# Tuning an antibody Fv against a KEOPS complex subunit

Our target is a KEOPS complex subunit from unclassified Candidatus Altiarchaeales.

Target sequence: MKYRAILKTTSHDAESVAKALSVDNVQLDDLRIETRMEGDFIETTVEAENAHTFLNTLDDIIYCQMVAERAVNGGKGK

Starting Fv, numbered sequentially along each chain: VH: EVQLVESGGGLVQPGGSLRLSCAASGFTDGDYWLHWVRQAPGKGLEWVGLILLRIGMAIYDPKFQDRATISADNSKNTAYLQMNSLRAEDTAVYYCARENRDYETYWGQGTLVTVSS VL: DIQMTQSPSSLSASVGDRVTITCRASRDIDGGLNWYQQKPGKAPKVLIYYADNLYEGVPSRFSGSGSGTDYTLTISSLQPEDFATYYCLQDYAFPYTFGQGTKVEIK

Every structure and outcome here comes from prediction, and none from measurement.

## Design 1

We begin with two swaps, H:L50Q and L:Y92W, where H: and L: mark the binder's heavy and light chains and target residues have no prefix. H:L50 rests against L55, while L:Y92 touches N50 and hydrogen-bonds to A51, backbone to backbone.

In silico, the pair should lower affinity relative to the starting design, our reference. The tryptophan keeps the tyrosine's contacts, but the glutamine only grazes L55. A polar group may suit that greasy neighbor poorly, though we cannot separate the swaps.

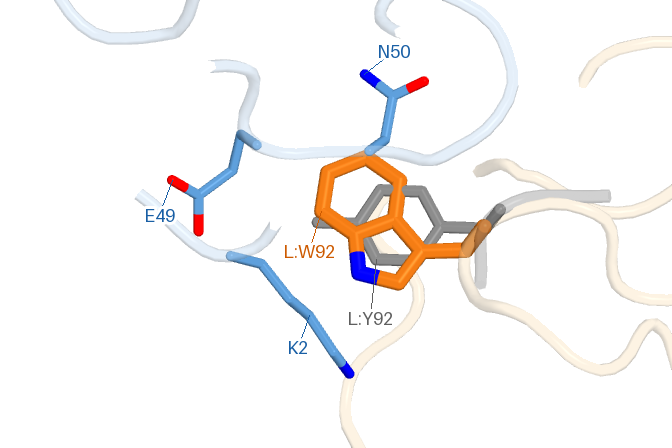
L:Y92W near K2, E49 and N50, with the old side chain gray, the new one orange and target residues blue. Dashes in these pictures mark polar contacts in a single prediction; only those that persist from model to model count as bonds in the text.

## Design 2

Now take H:Y32D, in CDR-H1, where the tyrosine lies against D59.

Introducing it raises predicted affinity, so this becomes the reference. The aspartate makes no lasting target contact. Nearby, H:W33 gains a hydrogen bond to D59 and H:M57 reaches L58, while H:R54 loses its salt bridge to D59. Any benefit seems indirect.

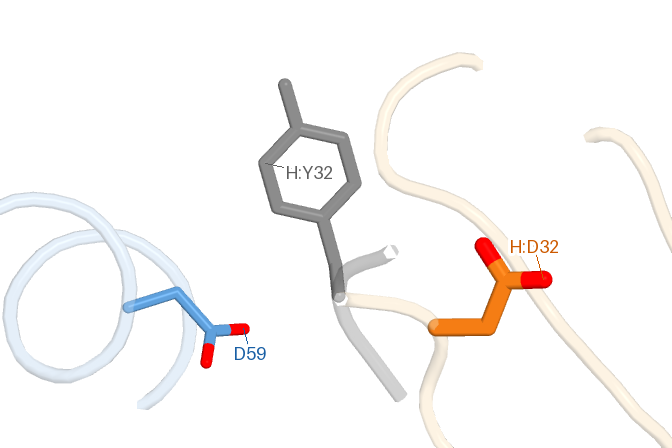
H:Y32D beside target D59.

## Design 3

Here we combine H:D31Y, H:W33R and H:I55L. H:D31 touches D59, H:W33 covers H52, L55 and N56 and bonds to D59, and H:I55 meets L58 and I62.

The complex is likely no tighter or looser than with the reference, which stays. The arginine forms a salt bridge with D59 and a hydrogen bond to N56 but gives up H52. The tyrosine leaves D59, and the leucine adds L7. Gains and losses may cancel.

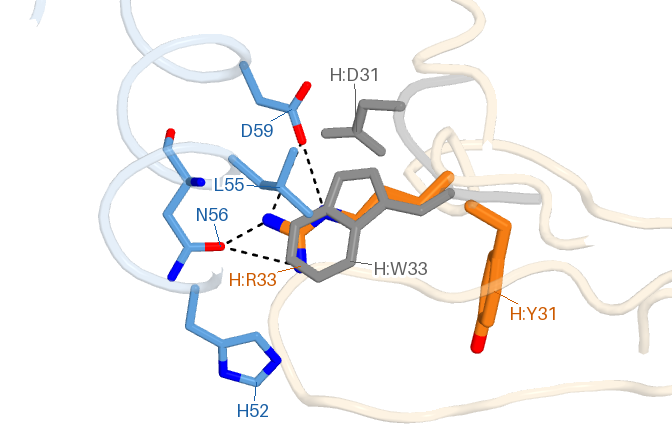
H:W33R and H:D31Y with H52, L55, N56 and D59.

## Design 4

Consider H:D31N, H:L52I and H:Y103T. The old residues touch, respectively, D59, the L55/L58 pair, and H52, to which the tyrosine also hydrogen-bonds.

Our verdict: predicted affinity diminished versus the reference. The asparagine just brushes D59, the isoleucine loses L58, and the threonine lets go of H52. Thinner coverage of the target helix is a plausible cause.

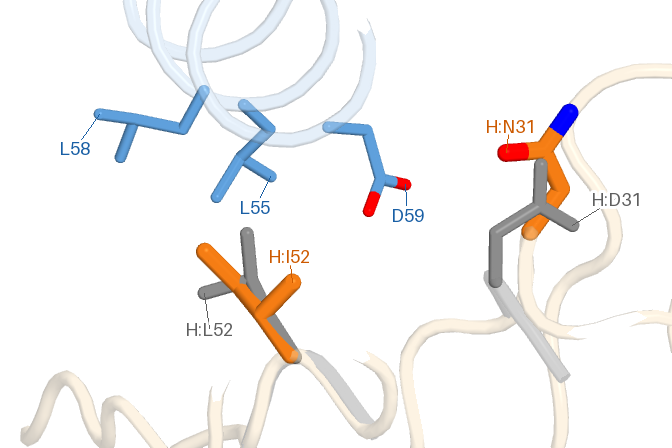
H:L52I and H:D31N with L55, L58 and D59.

## Design 5

Next come H:R101L, H:Y103N and L:Y96I. In CDR-H3, H:R101 touches N56 and forms a salt bridge with D60, while H:Y103 bonds to H52. L:Y96 skims A51, H52 and L55.

In silico, these swaps should lower affinity sharply. The leucine sits against N56 and D59 but cannot pair with D60, and the other new residues hold no contact. Trading a positive charge for hydrocarbon beside acidic residues probably contributes.

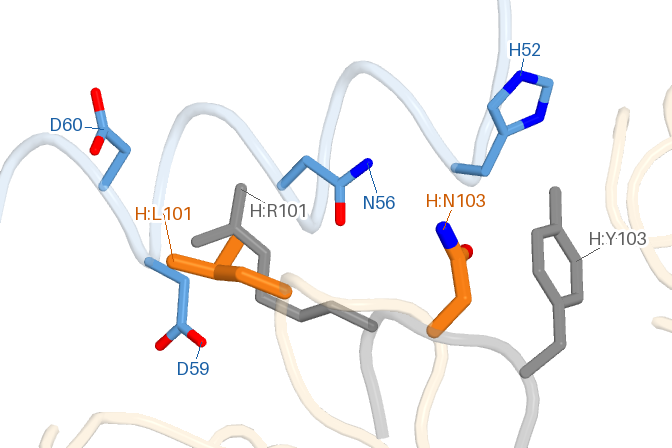
H:R101L and H:Y103N with H52, N56, D59 and D60.

## Design 6

We return to H:W33R, now with H:A58P. The tryptophan spans H52, L55, N56 and D59; the alanine, in CDR-H2, has no steady target partner.

Introducing the pair raises predicted affinity, and we carry both forward. The arginine bridges to D59 and hydrogen-bonds to N56 and the backbone of L55, a good chemical match for this polar patch. The proline stays off the target but might stiffen its loop. Since H:W33R also appeared in the neutral design 3, we cannot credit it alone.

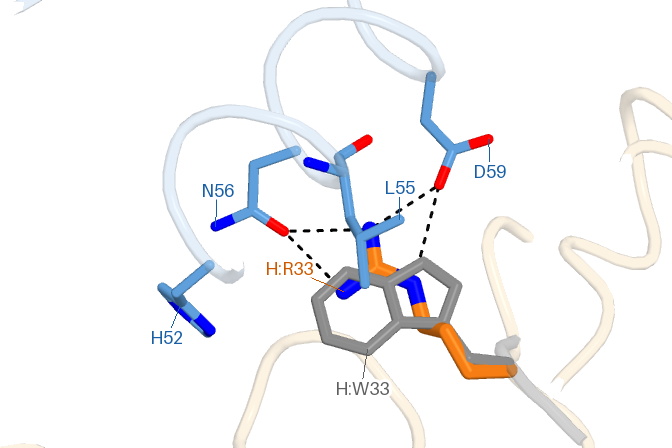
H:W33R with H52, L55, N56 and D59.

## Design 7

Now we try H:L50I with H:R101F. The leucine contacts L55, and the arginine bonds to N56 and pairs with D60.

The complex is likely looser than with the reference. The isoleucine scarcely reaches L55, and the phenylalanine finds no stable partner. As in design 5, the loss of the D60 salt bridge is a suspect.

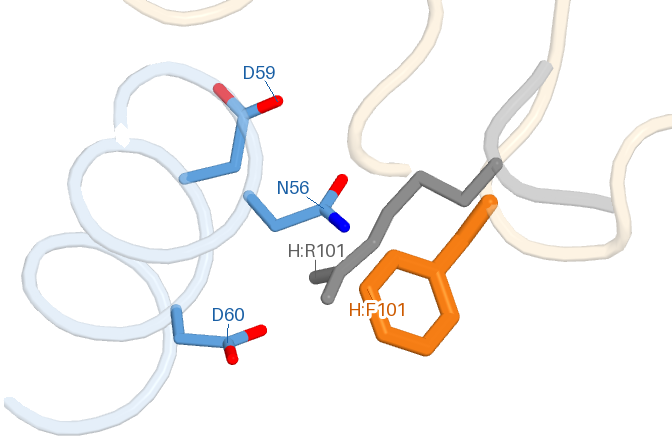
H:R101F with N56, D59 and D60.

## Design 8

Here is H:I55L by itself, at a CDR-H2 position facing L58 and I62.

The result: predicted affinity retained, and we keep the reference. Leucine preserves those contacts and also touches D59. This hydrophobic patch apparently accepts either isomer.

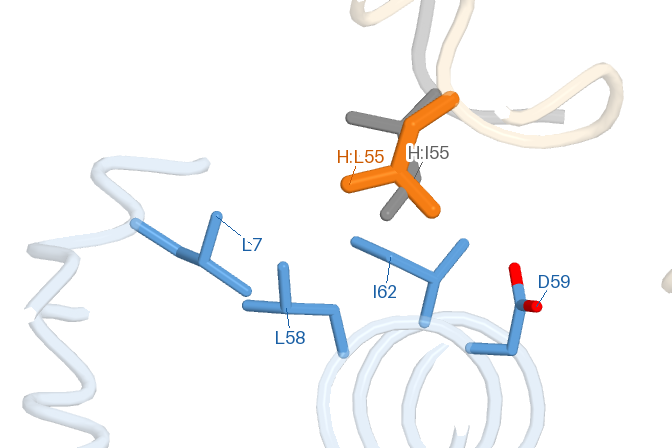
H:I55L with L7, L58, D59 and I62.

## Design 9

Take H:I55F, H:R101H and L:F94W together. H:I55 meets L58 and I62, and H:R101 engages N56 and D60. In CDR-L3, L:F94 nestles among Y3, A51 and L55, with a backbone hydrogen bond to Y3.

In silico, the combination should lower affinity greatly. No reliable bound arrangement emerges, so we have no contacts to read. Crowding by larger rings or loss of the arginine's charge could be responsible.

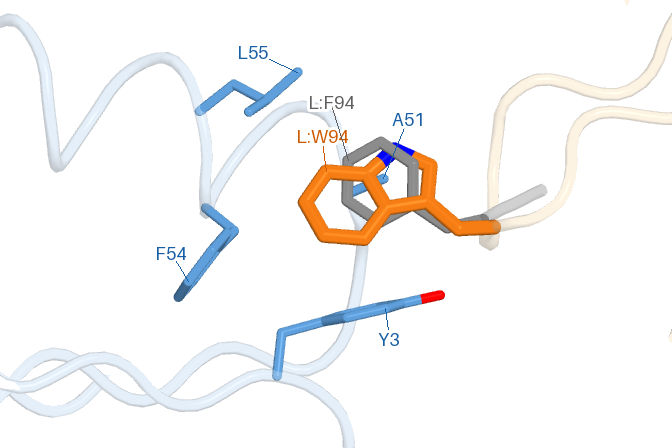
L:F94W with Y3, A51, F54 and L55.

## Design 10

We pair H:L52I with L:Y96H. The leucine lies across L55 and L58, and the tyrosine touches A51.

Introducing these swaps lowers predicted affinity. The histidine makes only glancing contact with A51, and the isoleucine again loses L58. Branching close to the backbone may limit its reach, although neither design tests it alone.

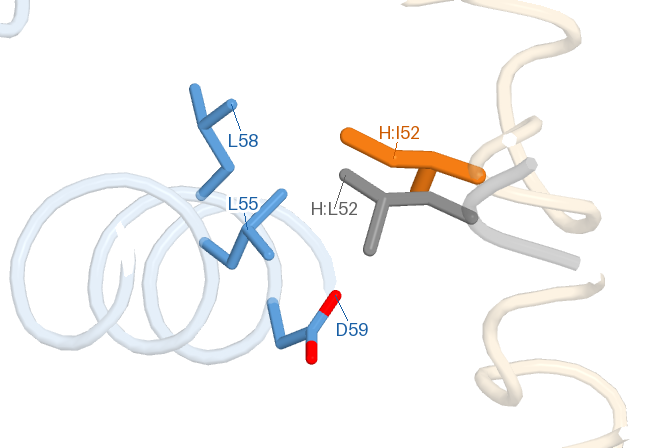
H:L52I with L55, L58 and D59.

## Design 11

At the same heavy-chain position we try H:L52M, along with H:Y103S. The old residues contact the L55/L58 pair and H52, respectively.

The complex is likely about as tight as with the reference, which stands. Flexible methionine reaches both leucines, supporting the idea that reach matters. The serine hardly meets H52, so that tyrosine looks dispensable in this setting.

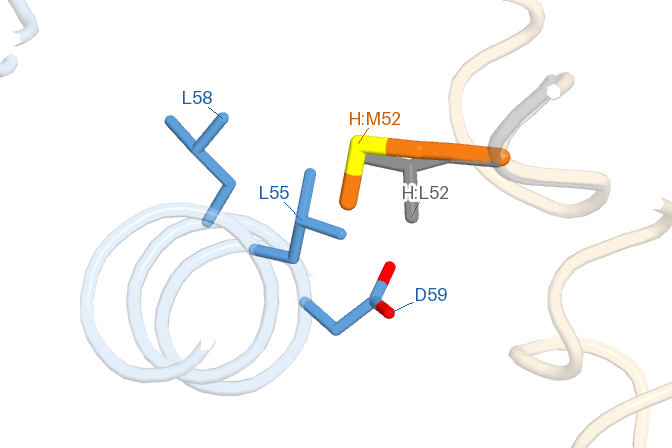
H:L52M with L55, L58 and D59.

## Design 12

Now consider H:D31N, H:D32Y and H:E99T. H:D31 sits against D59, acid beside acid, while the other two have no regular target contact.

Our verdict: predicted affinity improved, giving us a new reference. The asparagine hydrogen-bonds to the backbone of D59, and the other new residues remain off the target. Elsewhere, L:Y50 and L:D91 engage H52, and L:F94 gains F54.

Each swap removes a negative charge, which may ease the approach to D59 and D60. But H:D32Y undoes the swap favored in design 2, and H:D31N was part of the weaker design 4, so context seems to matter.

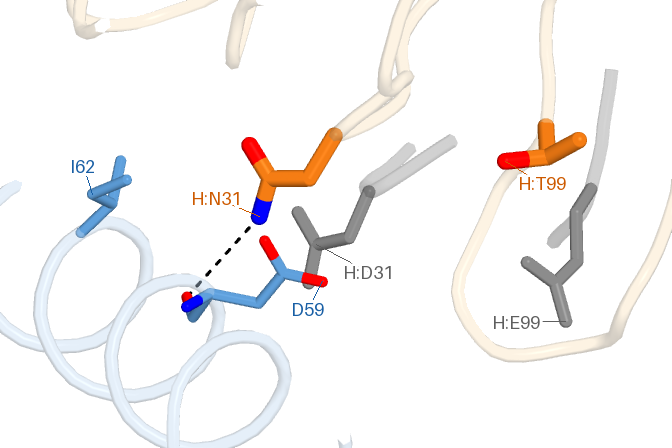
H:D31N and H:E99T with D59 and I62.

## Design 13

We move to CDR-L3 with L:Y92F and L:F94G. The tyrosine contacts N50 and the A51 backbone, and the phenylalanine fits among Y3, A51, F54 and L55.

In silico, the pair should lower affinity substantially. The prediction cannot settle on a trustworthy complex. Glycine removes an entire hydrophobic side chain and loosens the backbone, making it a likelier culprit than one missing hydroxyl.

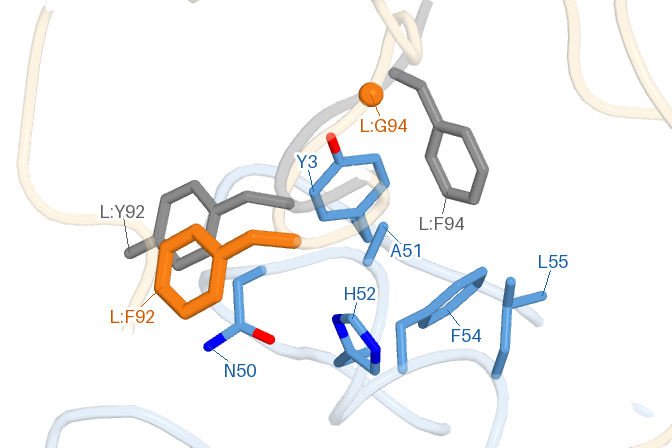
L:F94G and L:Y92F with Y3, N50, A51, H52, F54 and L55.

## Design 14

Next we replace three tyrosines: L:Y50F, L:Y92Q and L:Y96R. The first leans on H52, the second contacts N50 and A51, and the third lightly touches A51 and L55.

Introducing these swaps lowers predicted affinity by a wide margin. The glutamine keeps its predecessor's contacts, but the phenylalanine and arginine hold none, and H:L52 slips off L55. A charge near that hydrophobic patch may be costly, though the contacts do not fully explain so large a drop.

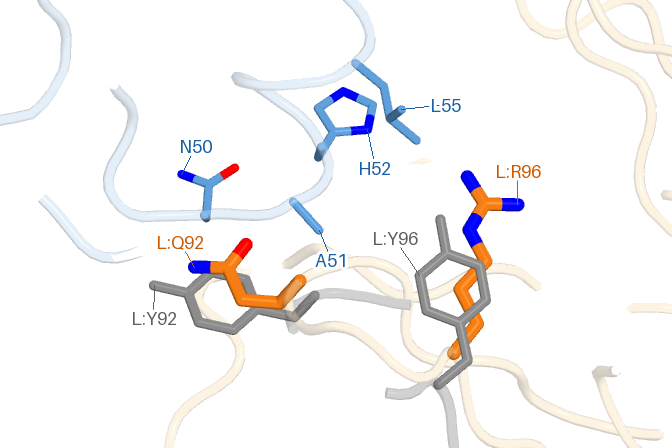
L:Y92Q and L:Y96R with N50, A51, H52 and L55.

## Design 15

Here we test H:R101K and H:Y103L. The arginine touches N56 and pairs with D60, and the tyrosine hydrogen-bonds to H52.

The complex is likely looser than with the reference. Lysine preserves the arginine's contacts, but leucine leaves H52, and L:D91 loses its backbone bond there too. Weaker engagement of H52 may be the cause, though design 11 tolerated serine and lysine may be an imperfect substitute.

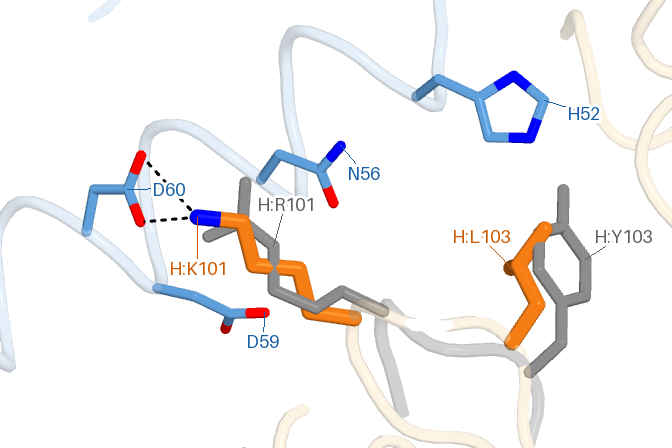
H:R101K and H:Y103L with H52, N56, D59 and D60.

## What this target wants

Design 12 is our best overall, with a confidently modelled interface and predicted binding far better than the start. Its net changes are H:D31N, H:W33R, H:A58P and H:E99T.

Final sequence: VH: EVQLVESGGGLVQPGGSLRLSCAASGFTDGNYRLHWVRQAPGKGLEWVGLILLRIGMPIYDPKFQDRATISADNSKNTAYLQMNSLRAEDTAVYYCARTNRDYETYWGQGTLVTVSS VL: DIQMTQSPSSLSASVGDRVTITCRASRDIDGGLNWYQQKPGKAPKVLIYYADNLYEGVPSRFSGSGSGTDYTLTISSLQPEDFATYYCLQDYAFPYTFGQGTKVEIK

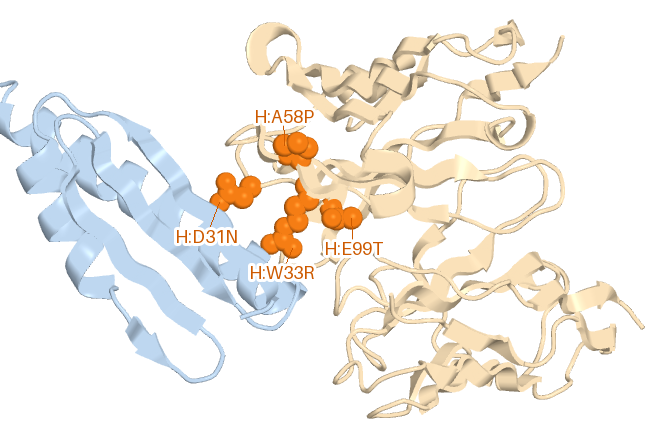
The whole final complex, with the target pale blue, the binder pale orange and side chains that differ from the start as orange spheres.

The predictions favor meeting the helix's polar patch with arginines, H:R33 for D59 and H:R101 for D60, both also reaching N56. They favor neutral H:N31 beside D59 and fewer acids nearby, although design 2 shows that this is no strict rule.

For the hydrophobic surface, they favor leucine or methionine at H:52 across L55 and L58, isoleucine or leucine at H:55 against I62, and phenylalanine at L:94 among Y3, A51, F54 and L55. L:Y92 supplies a backbone bond to A51, while L:Y50, L:D91 and H:Y103 surround H52.

The predictions disfavor designs that replace H:R101, H:L50 or L:Y96, put isoleucine at H:52, or change L:F94 to glycine or tryptophan. Those swaps all came in combinations, so the blame for any one remains an inference.